A helical protein surface that mixes hydrophobic, polar and charged groups poses a chemical problem: a binder must cover the hydrophobic side chains while replacing the hydrogen bonds that buried polar groups would otherwise make with water. The target here, a co-chaperone DjlA N-terminal domain-containing protein from Gammaproteobacteria, presented such a surface to an 86-residue minibinder.

Target sequence: MTIDDLIDEVIDFASGKHEKCMVIMINCITLISDKVPEVGERALEVAVKFWIEESADSTALDKARVQCWDYLNAYSASTNIKDAKYCALRAVICVLYADFKGEDTDETLEFFMKMFELIYKDTDKMINELLLIIEGFKTQIN

Starting binder: MTLDELEKKLQEVVDKDAYDVEELADLIEEYADENVPDEDRETVEGYMDLLRDVGEKNKGKSYYYFPMNKVNVVVMILIKLLKLEQ

The predicted pose of the binder on its target:
Amino acid sequence: MTIDDLIDEVIDFASGKHEKCMVIMINCITLISDKVPEVGERALEVAVKFWIEESADSTALDKARVQCWDYLNAYSASTNIKDAKYCALRAVICVLYADFKGEDTDETLEFFMKMFELIYKDTDKMINELLLIIEGFKTQIN
Amino acid sequence: MTLDELEKKLQEVVDKDAYDVEELADLIEEYADENVPDEDRETVEGYMDLLRDVGEKNKGKSYYYFPMNKVNVVVMILIKLLKLEQ
């Protein structure tokens, strides 16, 4: 299975719905949460309130996103994508955009998977662990 | 214990208001001890270790949802990799 196959499975399961992709990505971030700085953890709390609990608004999501970008800019990291610490935060930023345009979902997922690839360095391990999270959404025990 | 019985017990644990991943992991290990060939035990243990690691590093985090998704993945692996279809 390839990274492109994972992206296709997420899109197929989500039926092209941006909010479902965001929920899946939030769950995938639990694999790398130990690499997420505090500003990213606070942003994840906002993302859960927005995408899952529907108890925060897009203004809260926007503010969290700006705080994450301010963090990257403060360390001159807006173009340095190789350090795992910044890759984890960049993955968090992917779930902080409230506006949905269908063509952007593929690009967002591609970037998200690139951040994981840079963190894991072992692509096979990455695919196996991400697949475990994604398959869990498909095969619920109820 | 059969696979159907395992699924029932896992669902009973998940239906509690306060459960943890170790309760689910213990049930899956009990099933695996009786039903998984020695050659496949390392694979099952590797996936159980991932489930526990994710649970531990996210314990108490407000953004940690869907612990049942991780249990479903382990059950699916038991079915697919170990040929537990009846």

All structures and binding outcomes below were predicted by computation, and none was measured in an experiment. Each mutant was made from the running best, initially the starting binder, and every mutated position belongs to the binder.

## Mutant 1

K57F, Y65V and V73F altered helices 3 and 4. In helix 3, K57 had hydrogen-bonded to the backbone of target L31 and formed a salt bridge with target D34. In helix 4, Y65 had touched target I52, and V73 target L132, E135 and G136. With these mutations, predicted binding came out weaker than for the running best. No reliable pose emerged, although losing the lysine's polar contacts was one plausible cost.

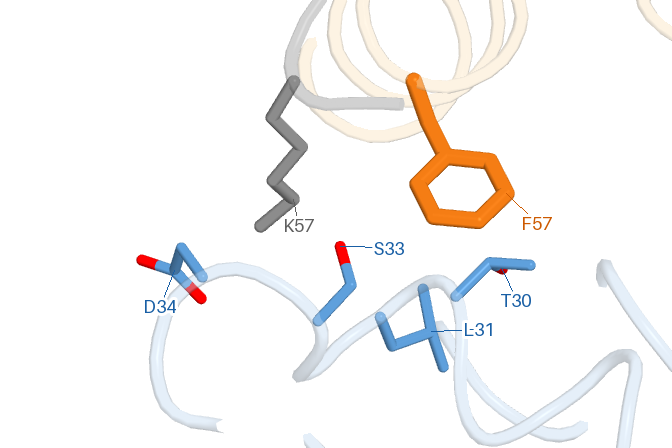
K57F, with the old side chain gray, the new one orange, and target T30, L31, S33 and D34 blue. Dashes in these pictures mark polar contacts in a single prediction; only those that persist from model to model count as bonds in the text.

## Mutant 2

Q11Y changed a helix 1 residue that had grazed target N142, and K57Y replaced the lysine beside target L31 and D34. This mutant's predicted binding underperformed the running best. Its placement was uncertain, but tyrosine, like phenylalanine, could not have supplied the lysine's charge.

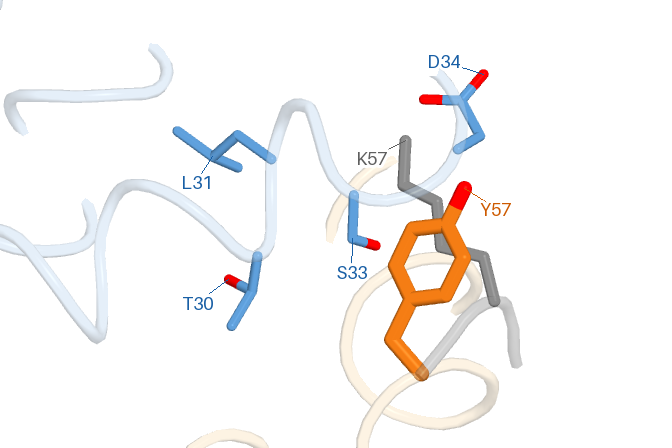
K57Y beside target T30, L31, S33 and D34.

## Mutant 3

K70T and I77D both lay in helix 4, where K70 had only brushed target N27, T30 and I133, and I77 had rested on target L132. The pair yielded a binder predicted to grip more firmly, and it became the running best.

The pose shifted. T70 packed against target N27, T30 and I133 and formed backbone and side-chain hydrogen bonds with N27, while D77 hydrogen-bonded to target T139. Binder F66 reached target I26, although K57 lost its salt bridge. A short, hydroxyl-bearing threonine probably suited this partly polar patch better than a long lysine, but neither mutation was tested alone.

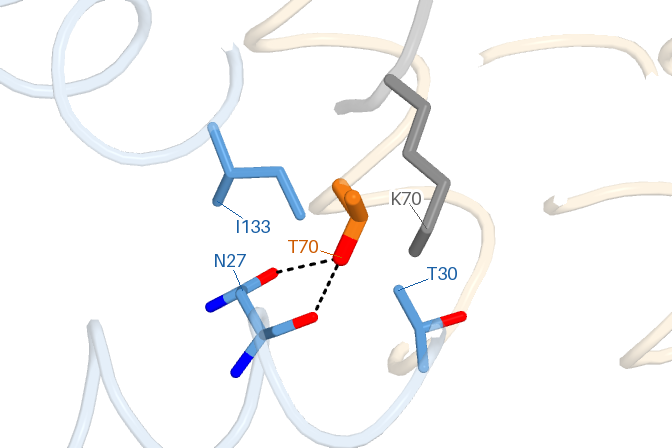
K70T with target N27, T30 and I133, the old binder laid onto the new pose.

## Mutant 4

D53R and K57R placed arginines in helix 3. D53 had sat near the like-charged target E129, and K57 had contacted target L31, S33 and D34. Computed binding came out far weaker than for the running best, with no dependable pose. Any relief of charge repulsion may have been outweighed by the bulk of the guanidinium groups.

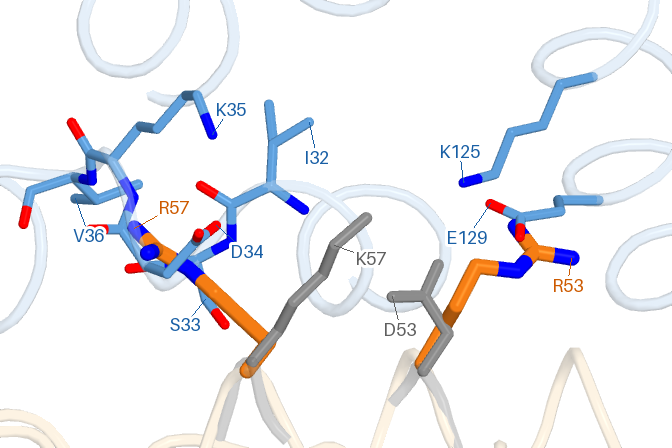
K57R and D53R overlaid on the earlier pose, near target S33, D34, K125 and E129.

## Mutant 5

Y63F removed the hydroxyl from a loop residue lying against target E41 and E45. In helix 4, M68H changed a residue with no steady target contact, and M76A one that had skimmed target Q140. The mutant's predicted binding fell far short of the running best. It could not be placed reliably, and the earlier contacts did not explain so large a loss.

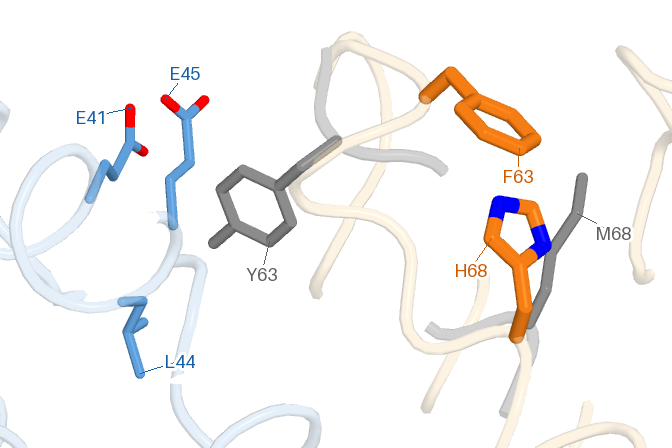
Y63F and M68H overlaid on the earlier pose, with target E41, L44 and E45.

## Mutant 6

V54Q changed a helix 3 residue at the edge of target T30 and L31, S62H a loop residue hydrogen-bonded to target E45, and K80S a helix 4 residue touching target T139. The resulting binder was predicted to grip far less firmly than the running best. No clear pose was found, though glutamine may have been too long for the valine's space.

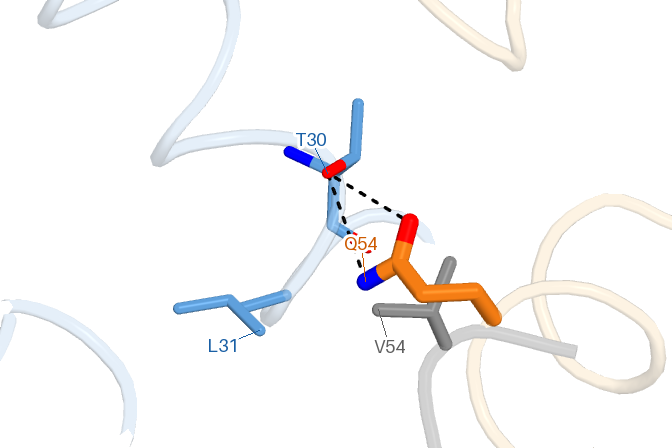
V54Q beside target T30 and L31.

## Mutant 7

V54F, K57L and D77N came together. V54 had bordered target T30 and L31, K57 had lain across target L31 and D34, and D77 had hydrogen-bonded to target T139. Predicted binding came out far weaker than for the running best. Without a trustworthy pose, crowding at position 54 and loss of the lysine remained only candidate causes.

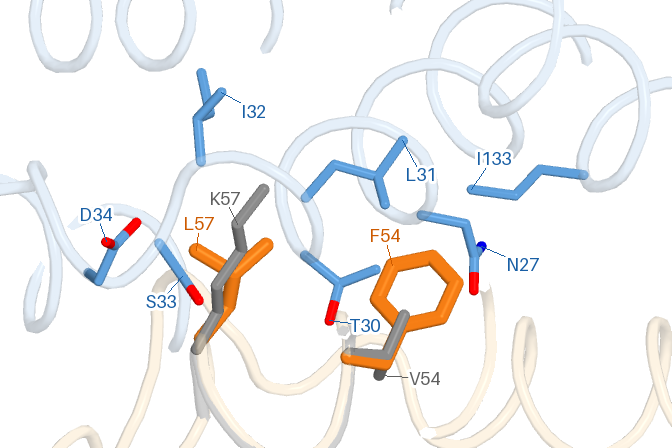
K57L and V54F overlaid on the earlier pose, near target T30, L31, S33 and D34.

## Mutant 8

N58Y and V73F introduced aromatic rings. N58, in helix 3, had hydrogen-bonded to target S33 and the T30 backbone, while V73 had packed against target G136 and F137. The mutant greatly underperformed the running best in predicted binding and had no settled pose. Glycine lets a neighbouring helix approach closely, so a ring facing target G136 may have wedged the proteins apart.

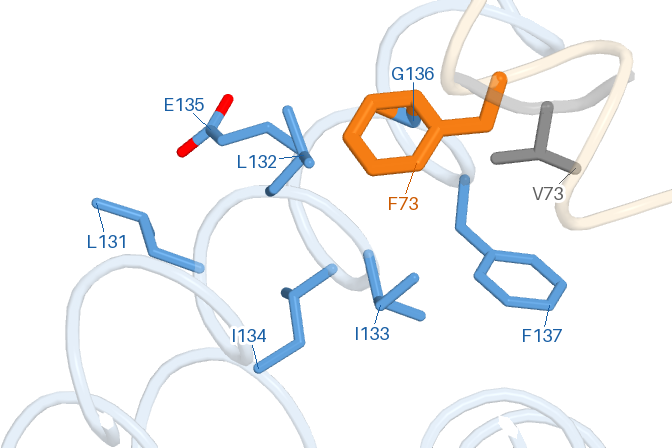
V73F with the target segment from L131 to F137.

## Mutant 9

K57Y replaced the lysine at target L31, S33 and D34. In helix 4, N69R replaced a hydrogen-bond partner of target N27, and V74S a valine lightly touching target L132 and I133. Together they yielded a binder expected to hold far less firmly than the running best. Its geometry was unresolved, and any of the mutations could have been responsible.

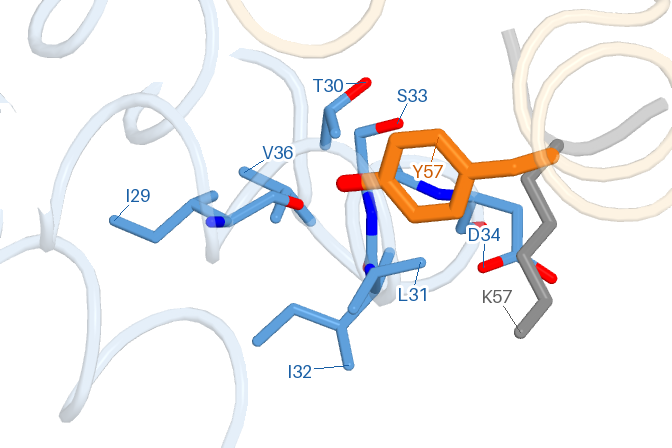
K57Y overlaid on the earlier pose, near target L31, S33 and D34.

## Mutant 10

L50F enlarged a helix 3 residue packed against target L31, E129 and L132. In helix 4, P67L changed a residue grazing target T30, and D77E lengthened the partner of target T139. Predicted binding came out about equal to the running best, which was retained. F50 kept the leucine's contacts and added target I133, while E77 bonded to the backbone of target G136 but approached the acidic E135. Extra packing and repulsion may have cancelled.

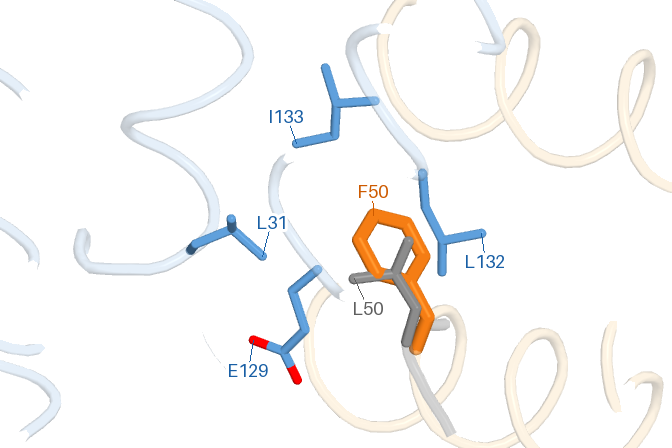
L50F among target L31, E129, L132 and I133.

## Mutant 11

V54E and V74P replaced valines that had lightly touched target T30 and L31, and target L132 and I133, respectively. The mutant's computed binding lagged far behind the running best. No credible pose resulted, but burying a carboxylate and interrupting helix 4 with proline were both plausible penalties.

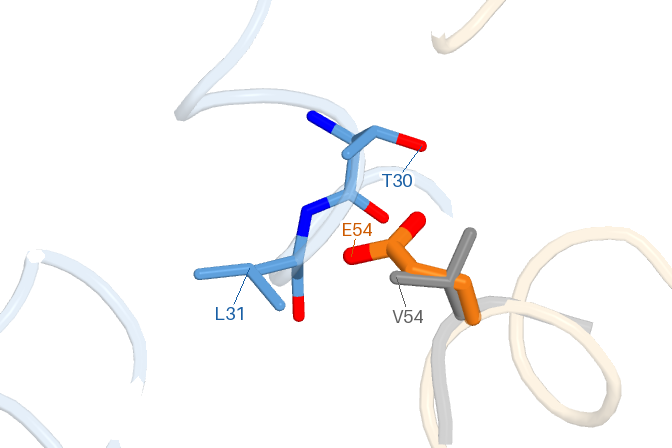
V54E overlaid on the earlier pose, beside target T30 and L31.

## Mutant 12

L50E and Y65D put acids where L50 had met target L31, E129 and L132, and Y65 had met target V48. This binder was predicted to grip far less firmly than the running best. Its pose was undetermined, but the charges probably suited these hydrophobic contacts poorly, and E50 may also have repelled target E129.

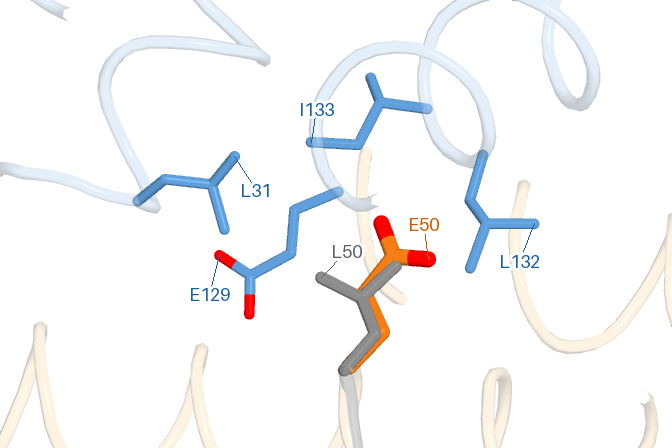
L50E overlaid on the earlier pose, with target L31, E129, L132 and I133.

## Mutant 13

T70S and V74A trimmed helix 4, where T70 had engaged target N27, T30 and I133, and V74 had brushed target L132 and I133. Modelled binding came out far weaker than for the running best, without a reliable pose. Since serine retained a hydroxyl, the loss suggested that methyl groups at one or both positions mattered.

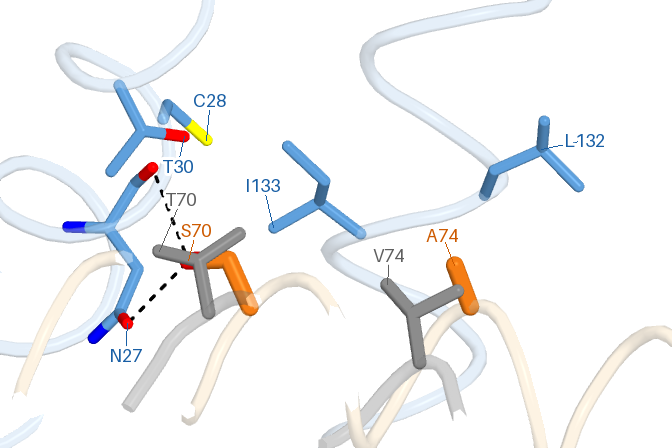
T70S and V74A near target N27, T30, L132 and I133.

## Mutant 14

L24V, M76A and K80G all shortened side chains. L24, in helix 2, had made no steady target contact, M76 had skimmed target Q140, and K80 had leaned on target T139. The mutant outperformed the running best in predicted binding and replaced it.

None of the new residues touched the target steadily, but binder D53 now packed against target E129 and binder K57 hydrogen-bonded to target Y120. The benefit may have been indirect. M76A, also present in mutant 5, was evidently tolerable in this combination.

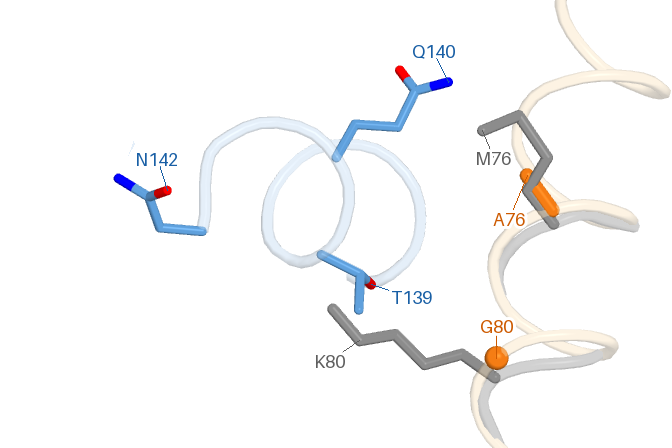
K80G and M76A with target T139, Q140 and N142.

## Mutant 15

S62N and Y63F altered the loop, where S62 by then lacked a steady partner and Y63 touched target E45. D77G removed a side chain contacting target G136 and T139. The combination yielded a binder predicted to grip more firmly, and it became the running best.

N62 and F63 made no lasting target contacts and G77 only faint ones, but binder T70 gained a hydrogen bond and packing with target T30. Less bulk may have let helix 4 seat better. The aspartate introduced in mutant 3 was thus dispensable.

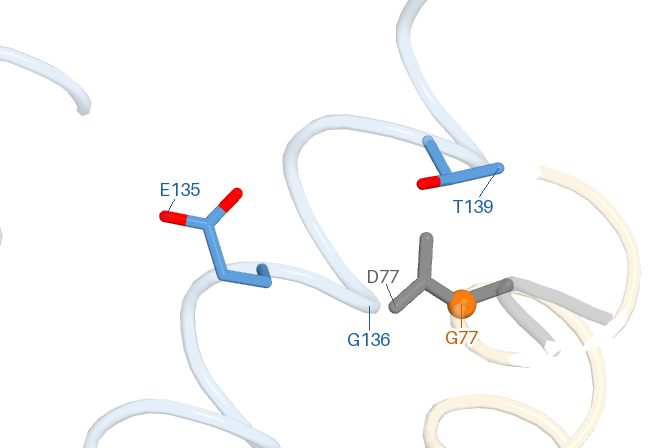
D77G beside target E135, G136 and T139.

## Mutant 16

F63L and F66L exchanged rings for leucines. F63 had lacked a steady partner, while F66, in helix 4, had covered target I26, T30 and V48. Predicted binding came out stronger than for the running best, and both mutations were carried forward.

L63 packed against target E41 and L44, and L66 kept the ring's contacts while adding target N27. Binder Y65 also gained a hydrogen bond to target E53. Leucine, at either or both positions, probably followed the surface better than a flat ring.

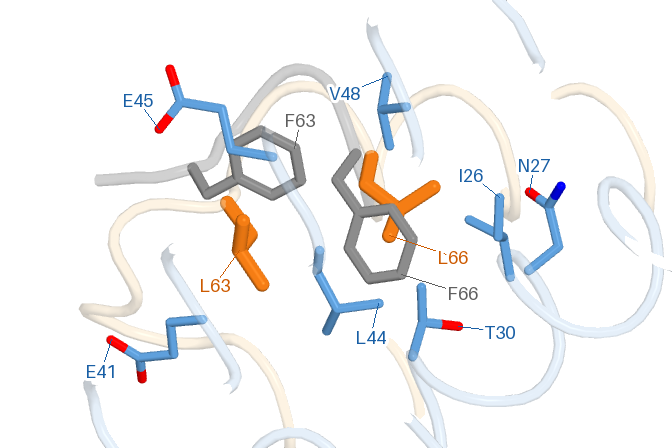
F66L and F63L with target I26, N27, T30, E41, L44 and V48.

## Mutant 17

P67Y, N69R and T70S clustered in helix 4. P67 had grazed target T30, N69 had hydrogen-bonded to target N27, and T70 had engaged target N27, T30 and I133. The mutant's predicted binding fell far below that of the running best.

Y67 found no steady partner, and R69 left target N27 for I52. S70 still hydrogen-bonded to target N27 and T30 but lost its backbone hydrogen bond and its contact with target I133. Binder L50 and V54 also lost their packing on target L31. This again hinted at a role for threonine's methyl group, without isolating it.

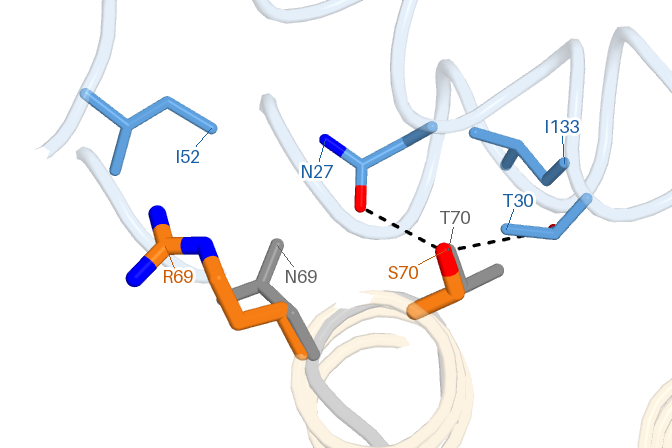
T70S and N69R with target N27, T30, I52 and I133.

## Mutant 18

N69H replaced the asparagine bonded to target N27, and E85L changed a helix 4 residue with no steady target contact. The resulting binder was predicted to grip about as firmly as the running best, which was retained. H69 preserved the hydrogen bond and reached target I52 and F137, gains perhaps offset by binder T70 losing contact with target I133.

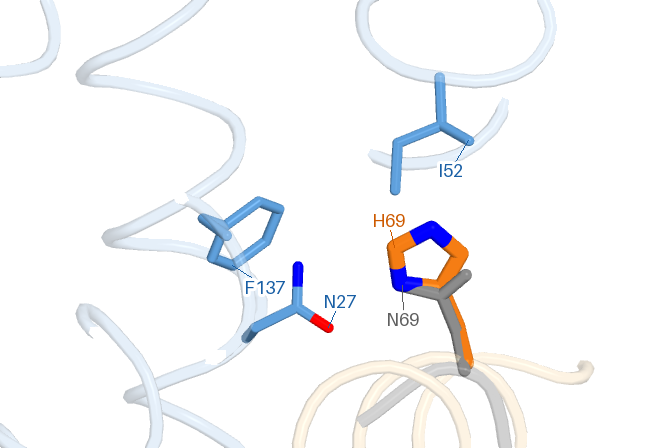
N69H with target N27, I52 and F137.

## The final design

The overall best was mutant 16, whose predicted binding was far stronger than that of the starting binder and whose interface was modelled with confidence. It carried L24V, S62N, Y63L, F66L, K70T, M76A, I77G and K80G.

Final binder: MTLDELEKKLQEVVDKDAYDVEEVADLIEEYADENVPDEDRETVEGYMDLLRDVGEKNKGKNLYYLPMNTVNVVVAGLIGLLKLEQ

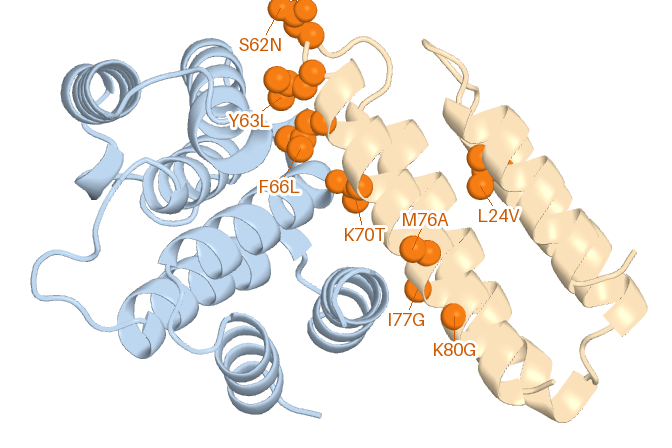
The final complex, with the target pale blue, the binder pale orange, and side chains that differ from the start as orange spheres.

Because mutations always came in groups, the preferences at single positions remained inferences. Around target N27 and T30, the predictions favored compact hydrogen-bonding residues: threonine at binder position 70, asparagine at 58, and asparagine or histidine at 69. Hydrophobic packing surrounded this centre, with leucines at 63 and 66 against target L44, I26 and V48, leucine or phenylalanine at 50 against target L31 and L132, and valines at 54, 73 and 74. The favored designs also kept lysine at 57 and tyrosine at 65, and the best had alanine or glycine at 76, 77 and 80.

The predictions disfavored combinations that replaced binder K57, V54 or V74, or that placed a ring at 58 or 73, acids at 50 and 65, arginine at 69, or serine at 70. Overall, they favored modest, closely fitting side chains over added bulk or charge.